# An antibody Fv against a YCII-related domain

The most distinctive residue of the site was an aspartate, which projected from a helix that also carried a glutamine and small alanines, close to a strand bearing a histidine and arginines. This surface belonged to a YCII-related domain-containing protein from Acidobacteriota, the target of an antibody Fv. All structures and binding effects described here were computed with a model, and none was measured.

Target sequence: MLKADGLSWYAARNYIFAPKKPLVMSGYIFGILVRGPKWTPEETVETKKIQEGHMANINRLAQAGKLVLAGPFENGGARRGVFIFKVATLAEAQALTDTDPAVIAGRLRIELHRWSVPEGMLK

Starting Fv: VH: QVQLVESGGGLVQPGGSLRLSCAASGLTLSKNYMNWVRQAPGKGLEWVSVIRLAGLTNYADSVKGRFTISRHNSKNTLYLEMNSLRPEDTAVYYCARLGLLSAAGMDVWGQGTTVTVSS VL: DIQLTQSPSSLSASVGDRVTITCQASQDDDGELNWYQQKPGKAPKLLIYDASKLHTGVPSRFSASGSGTDFTFTISSLQPEDIATYYCQHIKFSYDKRATFGGGTKVEIK

Co-folded model of the target and the binder:
């Protein structure tokens, strides 16, 4: 749900914008990063290596134009962060997440959803 | 040309075991999602299992714990190891590739191998 | 846990007729809804992926639409070579990846 600041609402409710012309939507794949079944709290040589690979994979996908936003949640808990992909299908997005060393190691899982926002909002 | 060829089907008693193979040519198994799908006589299609790019696996509830999907990368061969077989596992078993970029469905199929579980 | 109900289970139509098959999902899960054709004794062939996208080489008389729980597959002008059973399929793209097929619709020529 977008924050209320005058332009932030997309509702199936196009009523909020009262637009002079039809609202154009851009499609993305939204990924929620969640602790995986092999996540551990201890920082070890192995977990640091996995984390380095995770960050390298994020950079690689961003440079390829596939991952357009990525960021951690600031607070602890089972939900770790968000990925936003600009790809055509859930299948492509899942293939990209499967290349992440943290996903491969079972330290993260990524839950994928189709996500639509007004065109231009993400820039 | 892309081709998938299943083998290893046969007649087996309930409680028995069988290993199916799927030889691939024209594609690299480790760069594709590979699936097993089965079809009991006179019935519809039923998804069985998938092996994903880095070896992550998923199973239908009906086979979980009894079946194991795997692959051998240098042989470019997909396997389905079936244990504790039941009469309801009787079916034609297909291997199928899930398309990732230019198509998202199962766009390449083998011709199937038949498994019969009967006393 | 998604279930797919196809309707009808079978139909007969004449060459040139418009044929419509529906697929109803038990819940609105994010995923991909695909359509396959299977002729007797043959492996299935992908026709439509992701609700409405035509697979390469598939004739334009095949089309599909839908979202949420209600999906429709259409053959605009039935041809003799279209005699087959048609299946919808849902693929869930989550950590616990799953695929589910509908029960199938057998299409025959009168």
């Amino acid at each position: 749900m977008l924050k209320a600041d005058g332009l932030s609402w997309y509702a199936a409710r196009n009523y909020i914008f009262a637009p002079k012309k039809p609202l154009v939507m851009s499609g993305y794949i939204f990924g929620i990063l969640v602790r995986g079944p092999k996540w551990t709290p201890e920082e070890t040589v192995e977990t640091k290596k996995i984390q380095e690979g995770h960050m390298a994979n994020i950079n690689r996908l961003a440079q390829a134009g596939k991952l357009v936003l990525a960021g951690p949640f600031e607070n602890g808990g089972a939900r770790r962060g968000v990925f936003i992909f600009k790809v055509a299908t859930l299948a492509e997005a899942q293939a990209l997440t499967d290349t992440d060393p943290a996903v491969i190691a079972g330290r993260l899982r990524i839950e994928l959803h189709r996500w639509s926002v007004p065109e231009g909002m993400l820039k | 040309q892309v081709q998938l060829v299943e083998s290893g089907g046969g007649l087996v008693q309930p409680g028995g075991s069988l290993r199916l193979s799927c030889a691939a040519s024209g594609l690299t198994l480790s760069k594709n999602y590979m699936n097993w799908v089965r079809q009991a006589p006179g019935k519809g299609l039923e998804w069985v299992s998938v092996i994903r790019l880095a070896g992550l696996t998923n199973y239908a509830d009906s086979v979980k714990g009894r079946f194991t999907i795997s692959r051998h990368n240098s042989k470019n061969t997909l396997y389905l190891e079936m244990n504790s077989l039941r009469p309801e596992d009787t079916a034609v078993y297909y291997c199928a590739r899930l398309g990732l970029l230019s198509a998202a469905g199962m766009d390449v199929w083998g011709q199937g191998t038949t498994v019969t579980v009967s006393s | 846990d998604i279930q797919l109900t196809q309707s009808p289970s079978s139909l007969s139509a004449s060459v040139g007729d418009r044929v419509t098959i529906t697929c109803q999902a038990s819940q609105d899960d994010d995923g991909e809804l695909n359509w396959y054709q299977q002729k007797p004794g043959k492996a299935p062939k992908l026709l439509i992926y992701d609700a409405s996208k035509l697979h390469t080489g598939v004739p334009s008389r095949f089309s599909a639409s839908g979202s949420g729980t209600d999906f429709t597959f259409t053959i605009s002008s039935l041809q003799p070579e279209d005699i087959a059973t048609y299946y919808c399929q849902h693929i869930k793209f989550s950590y616990d990846k799953r695929a589910t097929f509908g029960g199938g619709t057998k299409v025959e020529i009168k």

HC and LC denote the binder's heavy and light chains, each numbered sequentially rather than by an antibody scheme. In the starting model, HC Tyr33 and HC Arg52 converged on target Asp98, while HC leucines rested against the same helix. LC Phe93, Ser94 and Lys97 surrounded target Gln94, and LC Asp30 reached target His113 and Arg114 on the strand.

## The start of the helix and its surroundings

The first design combined HC S102T with LC E32T, and no effect on affinity was expected. Neither serine nor threonine at HC 102 kept a steady contact with the target. LC Glu32 had only grazed target Thr89, Leu90, Ala91 and Arg114, and the shorter threonine grazed Arg114 alone. These peripheral positions apparently had little to lose, and the starting sequence was retained.

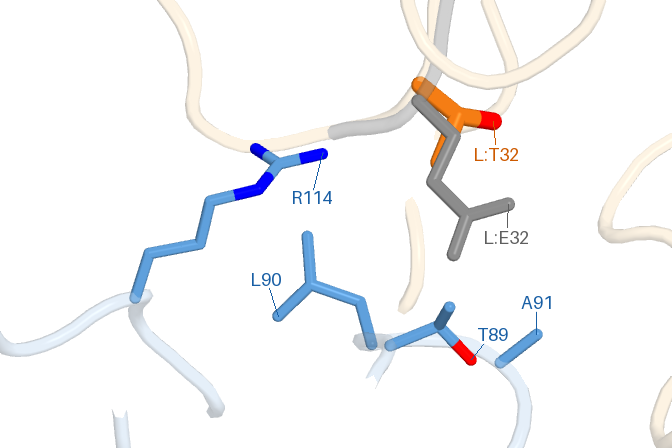
LC E32T near target Thr89, Leu90, Ala91 and Arg114, with the old side chain in gray, the new one in orange and target residues in blue. Dashes in these pictures mark polar contacts in a single prediction; the text goes by what most predictions agree on, which may be fewer bonds.

When the binder carried LC G31D and LC F93R, its predicted affinity fell sharply. The backbone of LC Gly31 had hydrogen-bonded to target Arg114, and LC Phe93 had lain against target Leu90, Ala91 and Gln94. The model could not place the variant reliably. A charge on that largely nonpolar patch, or a side chain where glycine had left room, could each have been responsible.

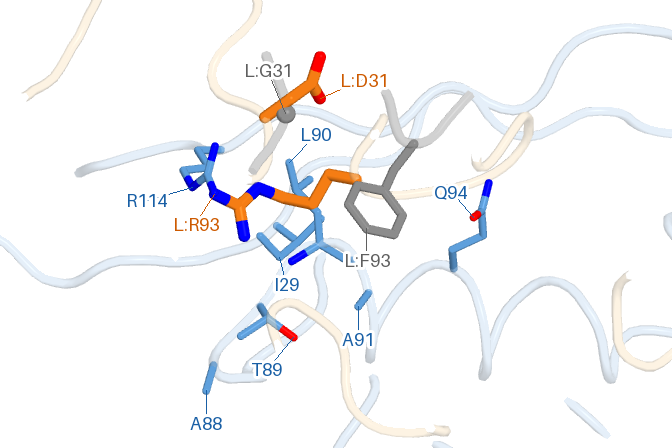
LC F93R and G31D laid onto the earlier design's pose, near target Leu90, Ala91, Gln94 and Arg114.

Per the model, HC L53F probably left recognition of the target intact. Leucine had touched target Ala95, and phenylalanine extended that contact to Asp98 and Thr99, but HC Arg52 lost its packing against Asp98. The gain and loss may have cancelled, and leucine was kept.

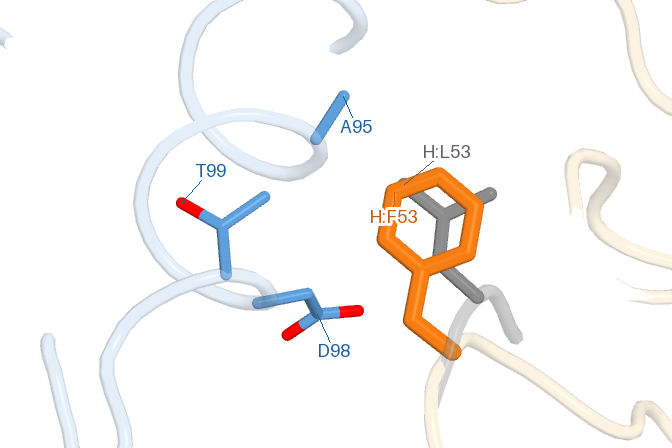
HC L53F beside target Ala95, Asp98 and Thr99.

All told, the variant with HC G99L and LC F93G was predicted to bind far more weakly. HC Gly99 had just brushed target Ala91, so leucine may have crowded the helix, while glycine at LC 93 removed the ring that covered target Leu90, Ala91 and Gln94. No dependable binding arrangement emerged. Both large losses so far involved LC Phe93, which suggested a need for its ring, although neither design isolated it.

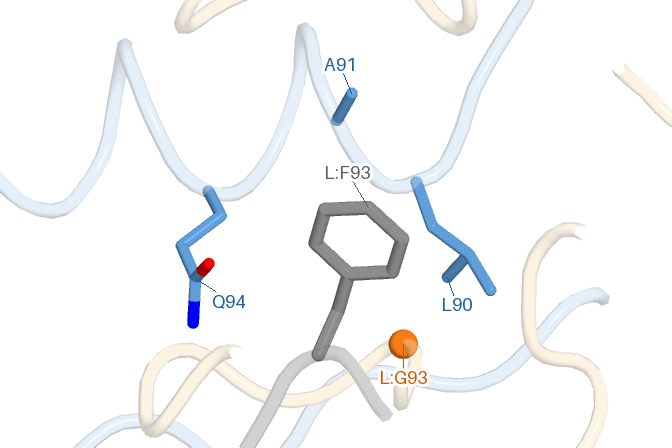
LC F93G laid onto the earlier design's pose, facing target Leu90, Ala91 and Gln94.

## The helix aspartate and the strand

The computed effect of HC R52K on affinity was strongly detrimental. Arginine had lain against target Asp98 and formed a salt bridge with it, whereas the lysine variant could not be positioned with confidence. Because lysine preserves the charge, the position probably also required arginine's reach and its flat guanidinium group, which can meet both oxygens of a carboxylate.

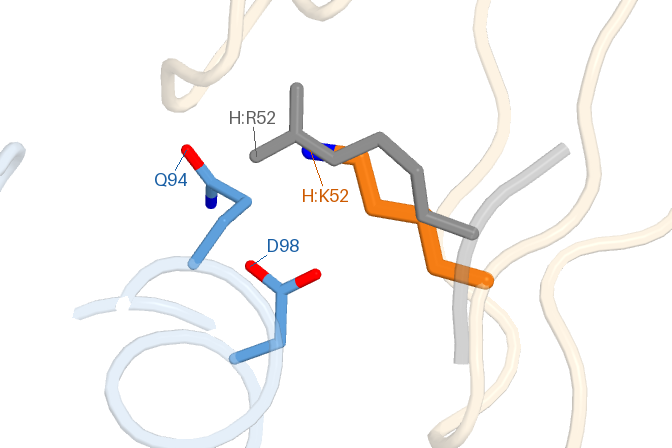
HC R52K beside target Gln94 and Asp98.

With HC L100I and LC D30E, expected affinity rose, and this design became the best so far. Isoleucine touched target Ala95 as leucine had. Glutamate likewise preserved the aspartate's packing and hydrogen bond with target His113, along with its bond to the Arg114 backbone. Elsewhere, LC Lys97 settled against target Gln94. Such similar contacts explained little of the gain, which could not be assigned to either mutation.

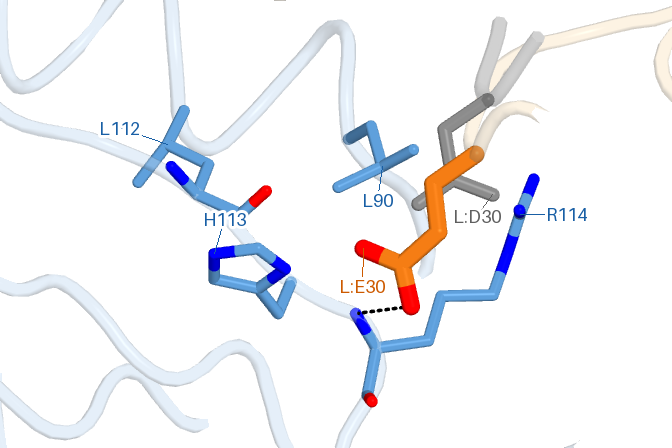
LC D30E beside target Leu90, Leu112, His113 and Arg114.

According to the model, adding HC A54G and HC G105A probably enhanced recognition, and both were carried forward. HC Ala54 had rested on target Ile104, whereas glycine only skimmed Ile104 and Asp98. HC 105 had no lasting target contact before or after. LC Tyr95, however, gained contact with target Pro37, so a small shift in the loops or in the seating of the Fv may have contributed.

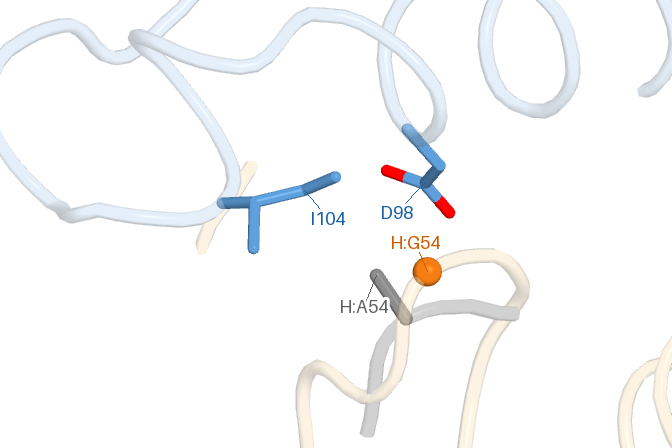
HC A54G near target Asp98 and Ile104.

## The aromatic contacts and their neighbours

On balance, the variant with LC Y95F and LC K97R bound much more weakly in the prediction. LC Tyr95 had spanned target Pro37, Val103 and Arg109, but phenylalanine kept only Arg109. Arginine at LC 97 retained lysine's hydrogen bond to target Gln94. The lost contacts pointed towards the missing tyrosine hydroxyl, although a cost from the bulkier arginine could not be excluded.

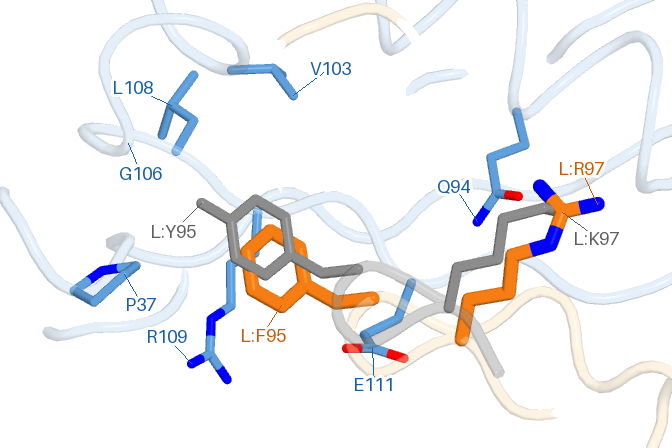
LC Y95F and K97R with target Pro37, Gln94, Val103 and Arg109.

For HC Y33F with HC G54L, the modelled effect on affinity was detrimental. HC Tyr33 had hydrogen-bonded to target Asp98 and to the backbone of Gln94 and Ala95. Phenylalanine lay against Ala91, Gln94 and Ala95 but had no hydroxyl to make those bonds. HC Leu54 reached target Thr99 and Ile104, and the HC Ile100 backbone gained a bond to target Thr89. These additions seemingly failed to replace the tyrosine's polar contacts, though the leucine may have had its own cost.

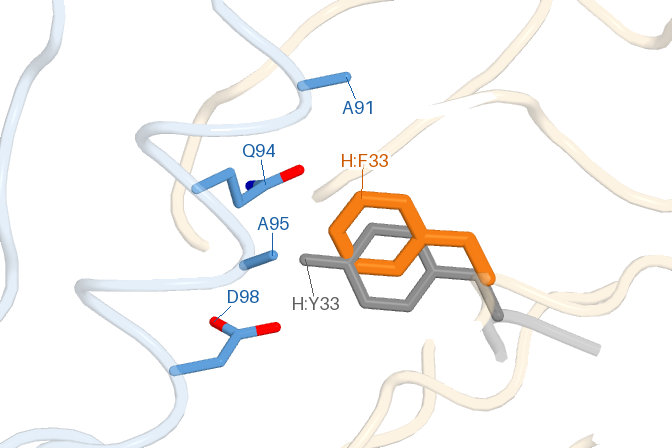
HC Y33F beside target Ala91, Gln94, Ala95 and Asp98.

Once the binder carried LC D29V, its computed affinity dropped steeply. Neither residue engaged the target steadily, yet the adjacent LC Glu30 lost both its hydrogen bond and its packing with target His113. The aspartate therefore probably helped to shape the loop that presented Glu30, a role that a branched, nonpolar valine could not fill.

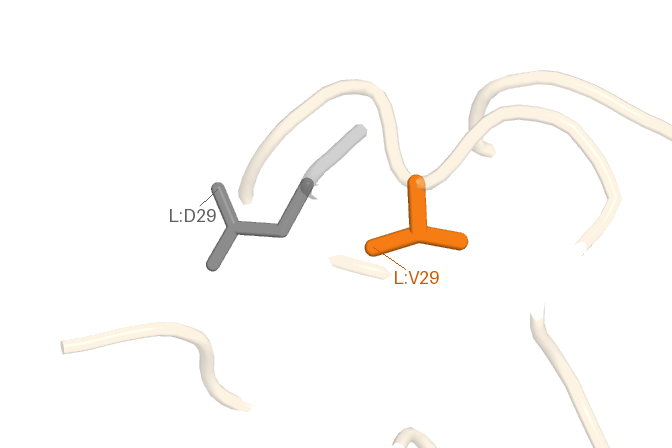
LC D29V, with no target residue close enough to be drawn.

In the model, HC R52Y with LC Y95L probably impaired recognition severely. Tyrosine could not reproduce the salt bridge from HC Arg52 to target Asp98, and leucine removed the ring that had lain across target Pro37, Val103 and Arg109. The resulting complex was too uncertain for its contacts to be read. The loss agreed with earlier results at both positions without separating their contributions.

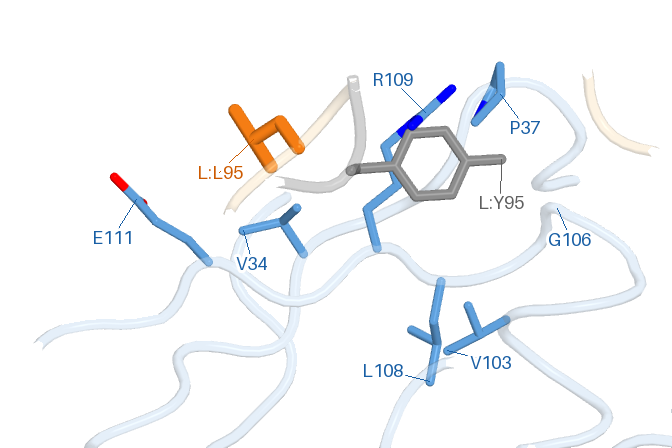
LC Y95L among target residues including Pro37, Val103 and Arg109.

## Around the helix glutamine

Overall, the LC K97M variant was predicted to bind more strongly, and it became the best design so far. Lysine had hydrogen-bonded to target Gln94, which methionine scarcely contacted. Instead, HC Tyr33 gained a hydrogen bond to the Gln94 side chain and HC Arg52 moved against it, while LC Phe93 lost contact with target Leu90. Lysine and arginine had both engaged this glutamine, so a neutral residue may have freed it for more favorable HC partners.

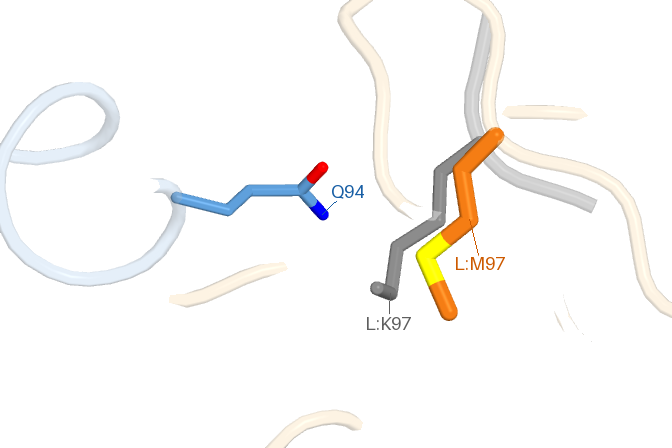
LC K97M beside target Gln94.

The expected effect of HC Y33E on affinity was severely detrimental. The tyrosine now both lay against and hydrogen-bonded to target Gln94 and Asp98, whereas the glutamate variant had no credible modelled placement. Glutamate removed the ring and would bring a negative charge close to Asp98, probably causing repulsion.

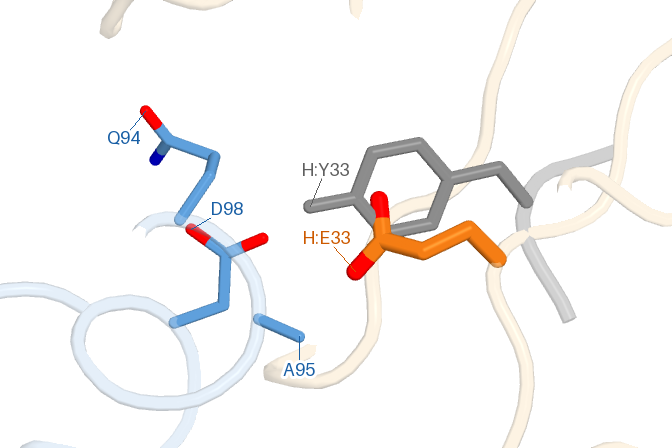
HC Y33E facing target Gln94, Ala95 and Asp98.

With HC Y33W in the binder, predicted affinity fell. Tryptophan still touched target Gln94 but made none of tyrosine's hydrogen bonds and lost Asp98. HC Arg52, LC Phe93 and the LC Ser94 backbone also lost their contacts with Gln94, suggesting that the larger ring displaced its neighbours. Taken with phenylalanine and glutamate, this implied a need for both tyrosine's size and its hydroxyl.

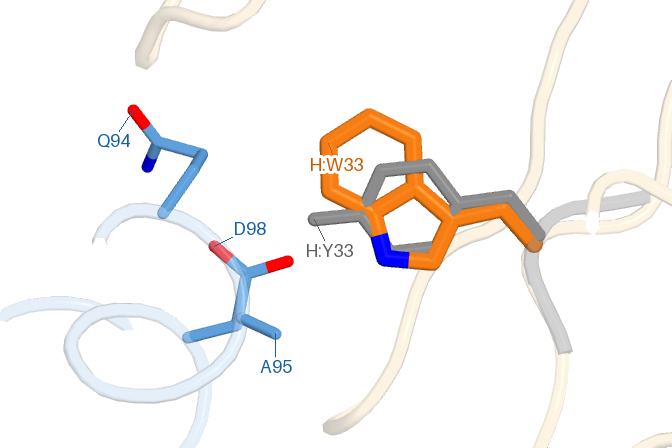
HC Y33W facing target Gln94, Ala95 and Asp98.

## The histidine and arginine of the strand

Per the model, the reversion LC E30D probably left recognition intact. Glutamate had engaged target His113 and Arg114 through hydrogen bonds and packing. Aspartate gave up His113 but lay against Leu90 and Arg114 and formed a salt bridge with the latter, while LC Phe93 regained Leu90. Either acid thus seemed to suit this basic patch, and glutamate was retained. The result hinted that HC L100I had supplied the earlier paired gain, although the background had since changed.

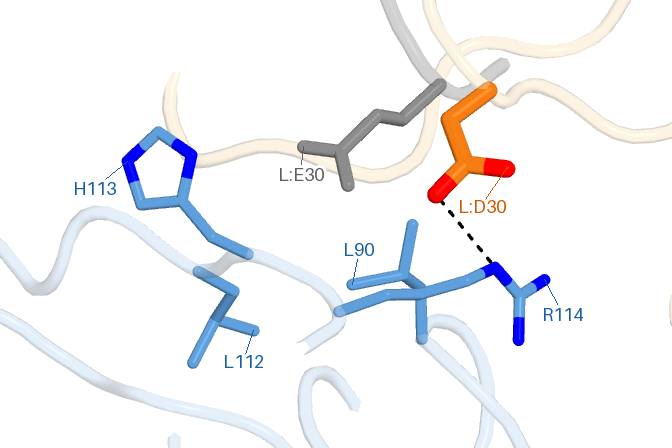
LC E30D beside target Leu90, Leu112, His113 and Arg114.

## The assembled interface

The best design overall carried HC A54G, L100I and G105A with LC D30E and K97M. It was predicted to bind far better than the starting Fv, with a confidently modelled interface.

Final Fv: VH: QVQLVESGGGLVQPGGSLRLSCAASGLTLSKNYMNWVRQAPGKGLEWVSVIRLGGLTNYADSVKGRFTISRHNSKNTLYLEMNSLRPEDTAVYYCARLGILSAAAMDVWGQGTTVTVSS VL: DIQLTQSPSSLSASVGDRVTITCQASQDDEGELNWYQQKPGKAPKLLIYDASKLHTGVPSRFSASGSGTDFTFTISSLQPEDIATYYCQHIKFSYDMRATFGGGTKVEIK

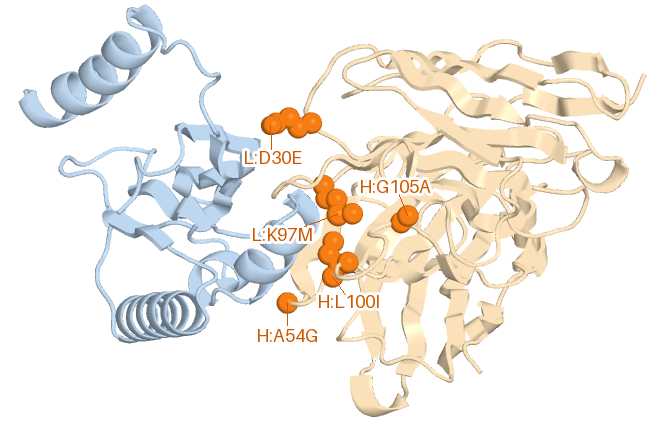
The final complex, with the target in pale blue, the binder in pale orange and side chains that differ from the start as orange spheres.

The predictions favored an interface centred on target Gln94 and Asp98, with tyrosine at HC 33 for hydrogen bonding and arginine at HC 52 for the salt bridge. Nonpolar side chains at HC 53, 100 and 101 covered the helix around target Ala91, Glu92 and Ala95. Phenylalanine at LC 93 and tyrosine at LC 95 appeared worth preserving, although each was changed only alongside another mutation. At the strand, the model favored either acid at LC 30, supported by LC Asp29, and beside target Gln94 it preferred neutral methionine at LC 97. Glycine at HC 54 and alanine at HC 105 were favored as a pair. The changes to avoid, on these predictions, were an acid or a larger ring at HC 33, lysine in place of HC Arg52, valine at LC 29, and extra packing gained at the expense of the polar contacts to target Asp98.